The target is a winged helix-turn-helix domain-containing protein from Piscirickettsiaceae: MSEVGSGYIGIGRIKLLENIQRFGSINRAAKEMNMSYKKAWKLVEDMNHLSDFPLVLSEKGGKQGGGTQVTELGVAYINYFHGLEQRLAEFLVKESEQLKNILVR

The starting binder is a 115-residue nanobody: QVQLQESGGGLVQPGGSLRLSCAASGSSISKSILGWYRQPPGKQREWVATILRNGIAFYADSVKGRFAISRDNAKNTVYLQMNDLKPEDTAVYYCNAQERRSISWGQGTQVTVSS

Folding the sequences together gives this model.
Amino acid sequence: MSEVGSGYIGIGRIKLLENIQRFGSINRAAKEMNMSYKKAWKLVEDMNHLSDFPLVLSEKGGKQGGGTQVTELGVAYINYFHGLEQRLAEFLVKESEQLKNILVR
Amino acid sequence: QVQLQESGGGLVQPGGSLRLSCAASGSSISKSILGWYRQPPGKQREWVATILRNGIAFYADSVKGRFAISRDNAKNTVYLQMNDLKPEDTAVYYCNAQERRSISWGQGTQVTVSS
């Protein structure tokens, strides 16, 4: 695994992206999650610095100027992350069955 | 800002194939991240596939193994090859281009998979 702390987006940040996609607004997404607006905006800024292309685009004035969008890269990241979660869950189920087999030996 | 126009949609029988094209104009797609989305009748638009500048592609689980996104920077075009089509693939298909500060959408092309 790469340097996980700086190079990953965990489930909490994925939920923020999904709520931004749902509401078209960082502020509304933050409110939905009982997250301070300052924290939500910092998390978006941090995510947007993970690559040369942003995961979230905001327009100045947000509410009437077309709002906030999750980008093509952001959408791909969200969907790939959910696929990863599903594959991990399936792997853990399979390995847990093997652990049970050890116990009955 | 890039302008996008989809083509290649139509009516096809289950199990059939179609190739969608998305022609870009106004600027080169060579620096863009490109994607395909679809909107089934009565449903929200959903992600289908994304291709990065270096050609690495990602797919929704529902289309993996059946669809292939590709890009031809020389022709300023992105493609979606759709094989083994199913009735649930029926939708308006949209292409998308992301640049560093903007997102552009095409107008859509209808794909109908029916007997």

The site spans the target's helical residues E72, L73, V75, A76, N79 and Y80, strand residues L57, E59, Q69 and V70, and loop residues D52, F53, P54 and T71. Numbering runs sequentially along each chain, without an antibody scheme.

All structures and outcomes here come from computation, not from experiment. Each mutant makes one swap in the baseline, the best binder so far.

## L52F

The binder's L52, in CDR2, only grazes target L73. Does L52F gain or lose affinity?

It loses predicted affinity. The ring rests against target L73 and A76, but binder T50 loses touch with A76, so the extra bulk may displace a neighbour.

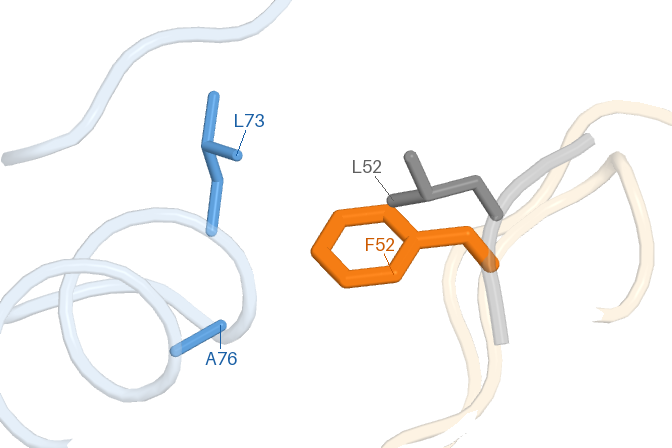
L52F beside target L73 and A76, with the old side chain gray, the new one orange and target residues blue. Throughout, dashed lines are the polar contacts of just the one model drawn; the text goes by what most predictions agree on, which may be fewer bonds.

## T50S

Binder T50 hydrogen-bonds to target E72 and packs against E72 and A76. What does T50S do to engagement?

Engagement is predicted to weaken. Serine keeps the hydrogen bond but loses the packing, suggesting that threonine's methyl group is useful.

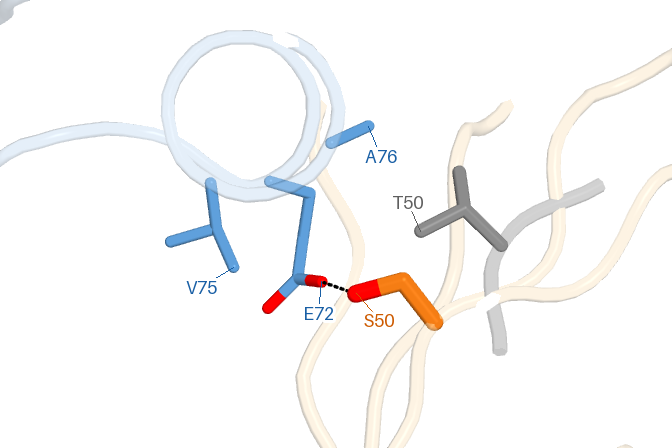
T50S with target E72, V75 and A76.

## I33K

In CDR1, I33 nestles against target F53, E72 and L73. Does I33K raise, lower or preserve binding?

It sharply lowers predicted binding, and no reliable complex emerges. Despite the nearby acid, burying a charge beside F53 and L73 is probably costly.

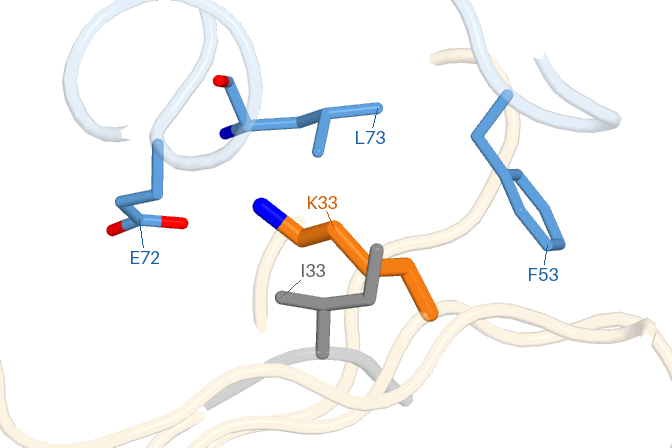
I33K with target F53, E72 and L73.

## G35Y

Binder G35, also in CDR1, just brushes target E72. Would skipping G35Y mean missing a better binder?

No, predicted binding falls steeply. The mutant has no convincing placement, probably because there is no room for a ring.

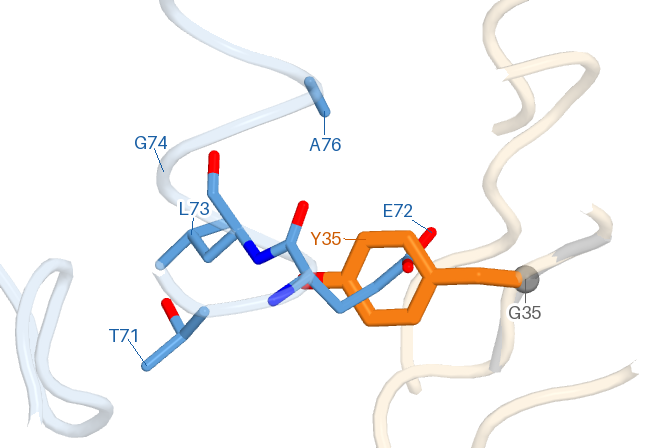
G35Y laid onto the baseline's pose, with target T71, E72, L73, G74 and A76.

## F58Y

F58, in the binder's CDR2, leans on target Y80. Is binding lost with F58Y?

Yes, predicted binding declines. Tyrosine still meets Y80, and binder N96 picks up target E72, so the contacts don't explain the loss.

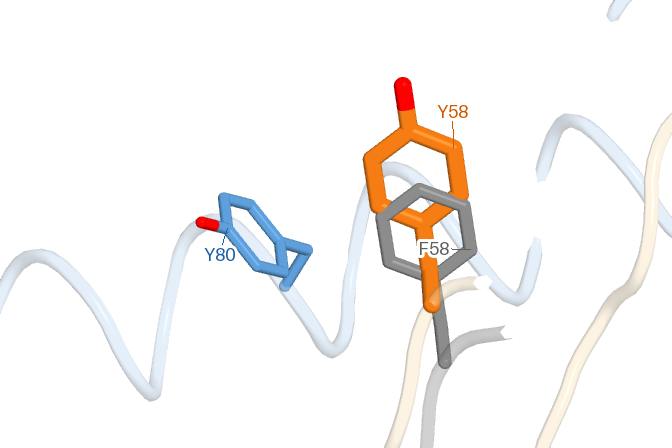
F58Y beside target Y80.

## G35K

Binder G35 has no side chain and minimal contact with target E72. How does G35K affect complex formation?

It is predicted to be strongly disfavoured, with no dependable bound structure. Lysine could in principle pair with E72, but its failure alongside tyrosine's points to a lack of space.

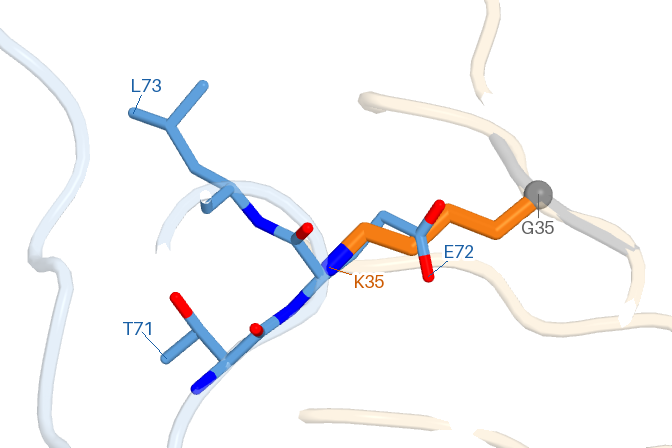
G35K laid onto the baseline's pose, with target T71, E72 and L73.

## Q98Y

In CDR3, Q98 packs against target F53, T71 and E72, and hydrogen-bonds to T71 and the backbone of P54, E72 and L73. Does affinity rise or fall with Q98Y?

Predicted affinity plunges, and the binding mode becomes uncertain. Tyrosine probably cannot reproduce the bonds of glutamine's amide, which is both donor and acceptor.

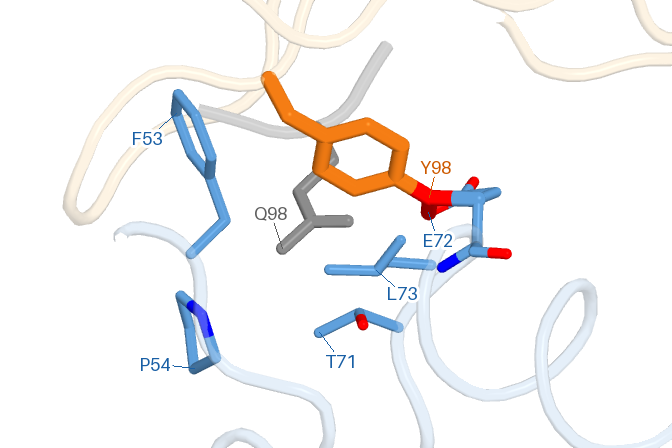
Q98Y with target F53, P54, T71, E72 and L73.

## F58R

Binder F58 sets its ring against target Y80. What follows for engagement with F58R?

Much weaker engagement is expected, and no trustworthy complex is found. A flexible, charged side chain is likely a poor substitute for that aromatic packing.

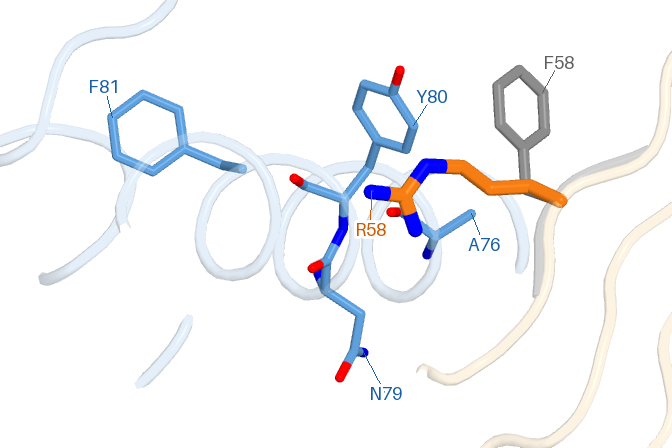
F58R laid onto the baseline's pose, with target A76, N79, Y80 and F81.

## I33W

Binder I33 offers a branched hydrocarbon to target F53, E72 and L73. Which way does I33W move binding?

Modelled binding drops a long way, leaving no clear docking arrangement. Tryptophan is hydrophobic too, so the trouble is probably size or shape.

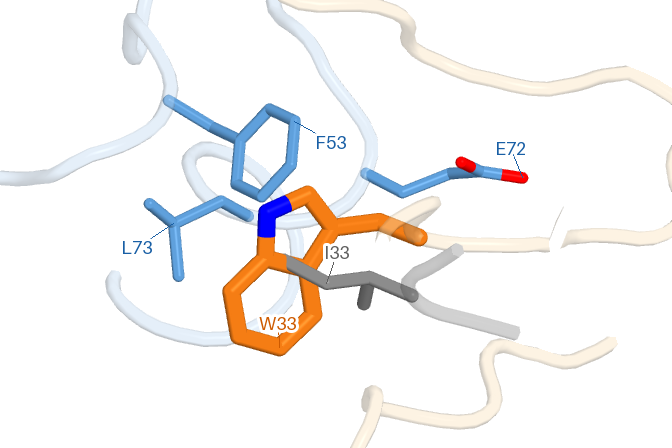
I33W with target F53, E72 and L73.

## I33T

I33T puts a smaller, polar residue where the binder meets target F53, E72 and L73. Would leaving it out overlook an improvement?

No, it is predicted to bind far worse and cannot be placed reliably. Threonine keeps the branching but presumably offers too little nonpolar surface.

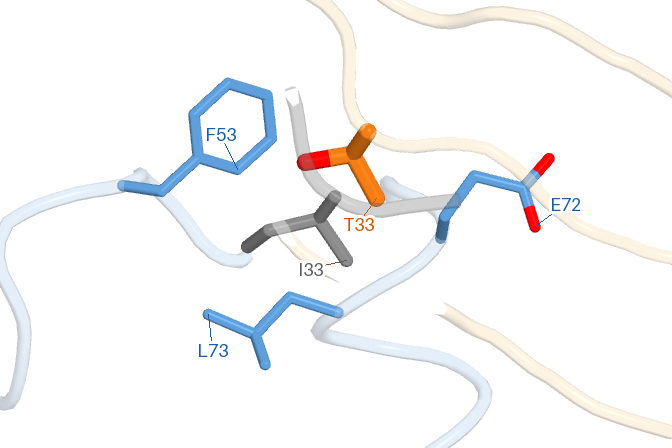
I33T with target F53, E72 and L73.

## I103L

I103, in the binder's CDR3, lies against target L57, Q69 and T71. Is binding lost with I103L?

No, predicted binding improves, and this becomes the baseline. Leucine keeps the same partners. Elsewhere, binder F58 gains target A76 and N79, and binder Y59's backbone hydrogen-bonds to N79, while binder T50 leaves A76. The shifted branch may let the whole nanobody settle differently.

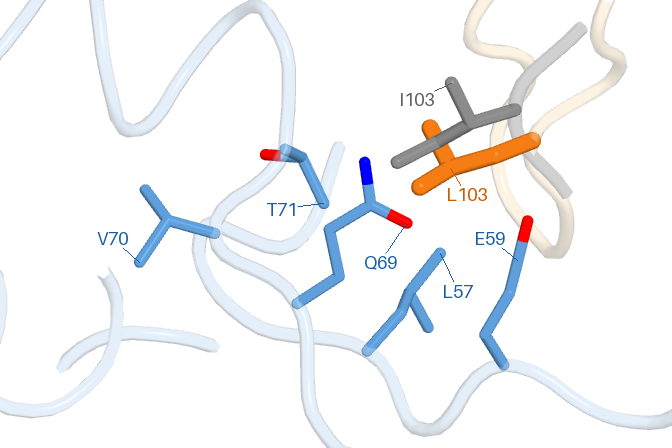
I103L with target L57, E59, Q69, V70 and T71.

## K31G

K31, in the binder's CDR1, scarcely reaches target F53. Does K31G favour or disfavour the complex?

The complex is predicted to be disfavoured relative to the I103L baseline. Glycine makes the same glancing contact, so the contacts offer no explanation.

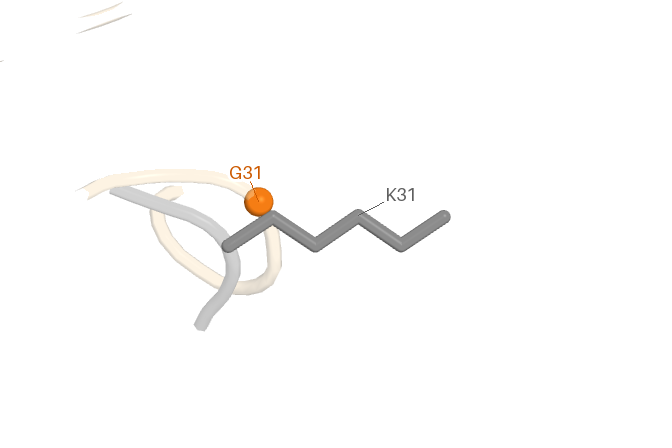
K31G, with no target residue close enough to draw.

## N96R

In the baseline, CDR3's N96 rests on target E72. Does N96R gain or lose affinity?

It gains predicted affinity and joins I103L in the baseline. Arginine forms a salt bridge with target E72, packs against T71 and E72, and hydrogen-bonds to Q69 and the V70 backbone. Its reach and positive charge likely both help.

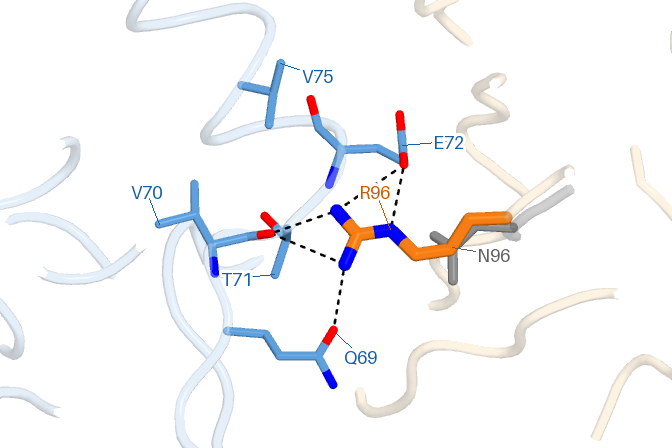
N96R with target Q69, V70, T71, E72 and V75.

## L103S

Binder L103 covers target L57, Q69 and T71. What does L103S mean for engagement?

Far weaker engagement is predicted. Serine hydrogen-bonds to Q69 but gives up the packing. Binder F58 and Y59 also release target N79, and binder R96 loses target T71. The new bond apparently cannot repay the missing bulk.

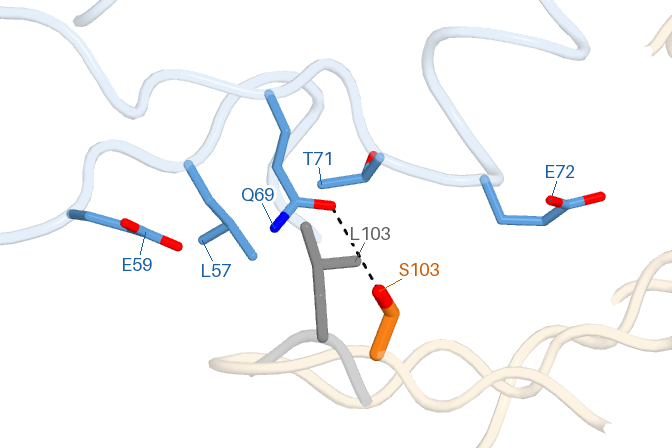
L103S with target L57, E59, Q69, T71 and E72.

## Q98V

Binder Q98 hydrogen-bonds to target T71 and the nearby backbone while touching F53. Does Q98V raise, lower or preserve binding?

It greatly lowers computed binding, and no credible complex results. Valine's short side chain cannot hydrogen-bond, which probably accounts for the drop.

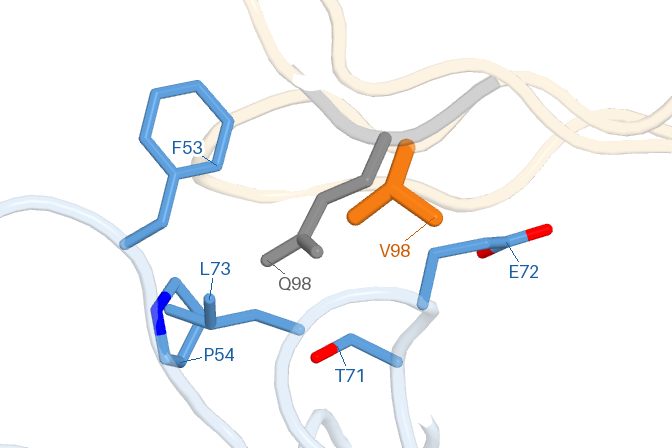
Q98V with target F53, P54, T71, E72 and L73.

## T50M

Binder T50 both touches and hydrogen-bonds to target E72. Would passing over T50M mean missing a better binder?

No, predicted binding declines. Methionine packs against target E72, L73 and A76 but forfeits the hydrogen bond. Binder F58 loses A76 and N79, and binder Y59 loses its bond to N79. These losses seem to outweigh the added packing.

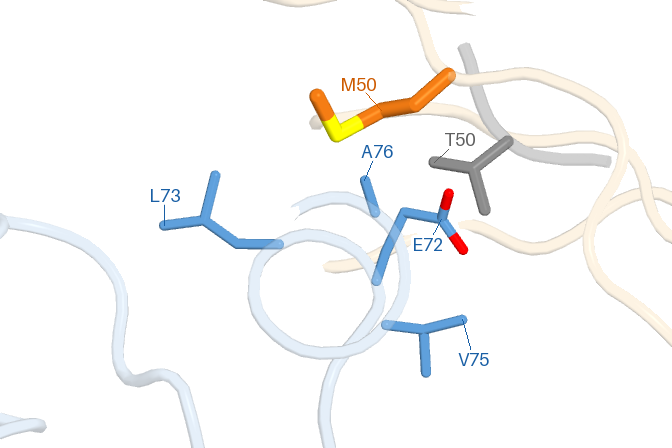
T50M with target E72, L73, V75 and A76.

## L103E

Binder L103 presents a nonpolar surface to target L57, Q69 and T71. Is binding lost with L103E?

Yes, a large loss is predicted. Glutamate only skims Q69, and the binder's F58 and Y59 contacts with N79 vanish, as does R96's with T71. As with serine, a polar group seems ill-suited beside target L57.

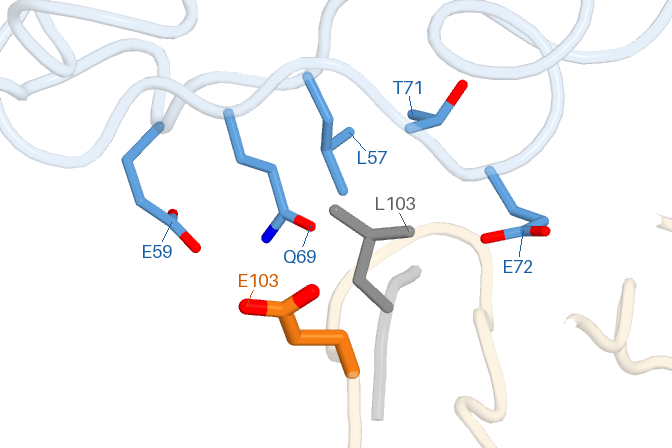
L103E with target L57, E59, Q69, T71 and E72.

## Q98W

Binder Q98 links the target's P54 backbone with T71, E72 and L73. How does Q98W affect complex formation?

It is predicted to be heavily disfavoured, with no well-defined binding mode. Like tyrosine and valine, tryptophan lacks the amide that this spot appears to need.

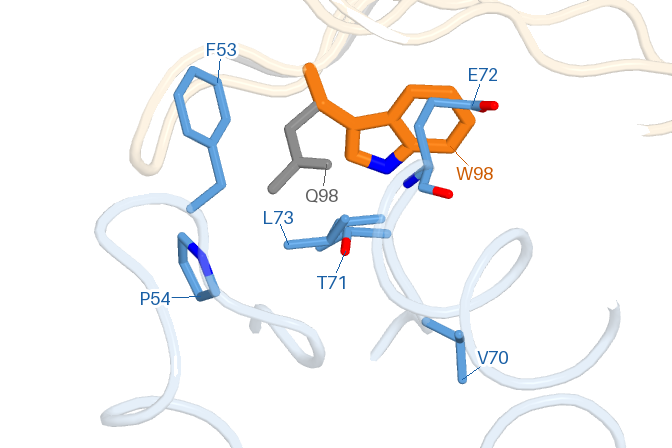
Q98W laid onto the baseline's pose, with target F53, P54, V70, T71, E72 and L73.

## R101I

R101, in the binder's CDR3, makes only faint contact with target L57. Does affinity rise or fall with R101I?

Predicted affinity falls sharply, and the mutant has no reliable placement. So light a contact doesn't explain this, though an effect on CDR3's shape is possible.

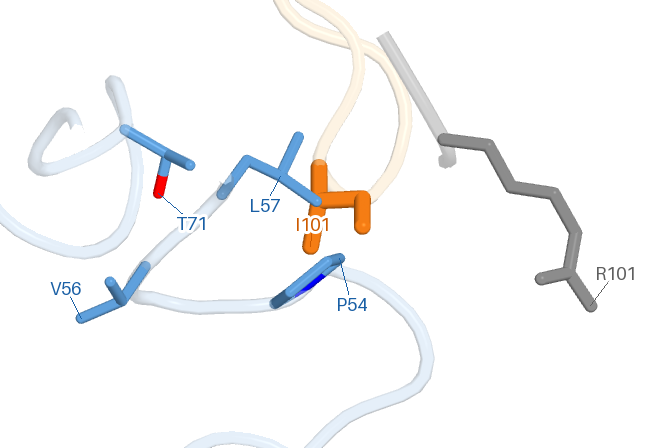
R101I laid onto the baseline's pose, with target P54, V56, L57 and T71.

## What this target wants

The best design carries I103L and N96R and is predicted to bind far better than the start, with a confidently modelled interface: QVQLQESGGGLVQPGGSLRLSCAASGSSISKSILGWYRQPPGKQREWVATILRNGIAFYADSVKGRFAISRDNAKNTVYLQMNDLKPEDTAVYYCRAQERRSLSWGQGTQVTVSS

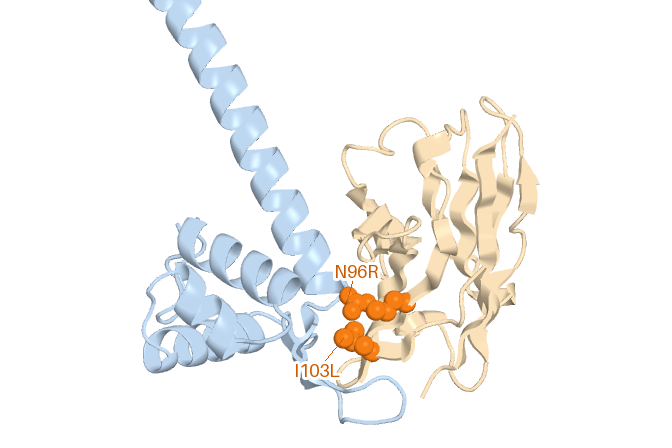
The final complex, with the target pale blue, the binder pale orange and the side chains from N96R and I103L as orange spheres.

The predictions favor a polar network around target T71 and E72. On the binder, that means glutamine at 98 for backbone hydrogen bonds, arginine at 96 for the salt bridge, and threonine at 50, which hydrogen-bonds to E72 alongside framework Y37.

Around that network, they favor closely fitted nonpolar side chains: isoleucine at 33 against target F53 and L73, leucine at 103 against L57, and phenylalanine at 58 against A76, N79 and Y80. Binder W47 also meets target V75 and N79, binder R53 touches F53, and binder R100 forms a salt bridge with D52, though no swap tests these positions.

The predictions argue against bulk at binder positions 35 and 52, polar or charged residues at 33 and 103, a large ring at 33, and replacing Q98 or F58. They also favor keeping K31 and R101, a reminder that a residue with little target contact is not necessarily free to change.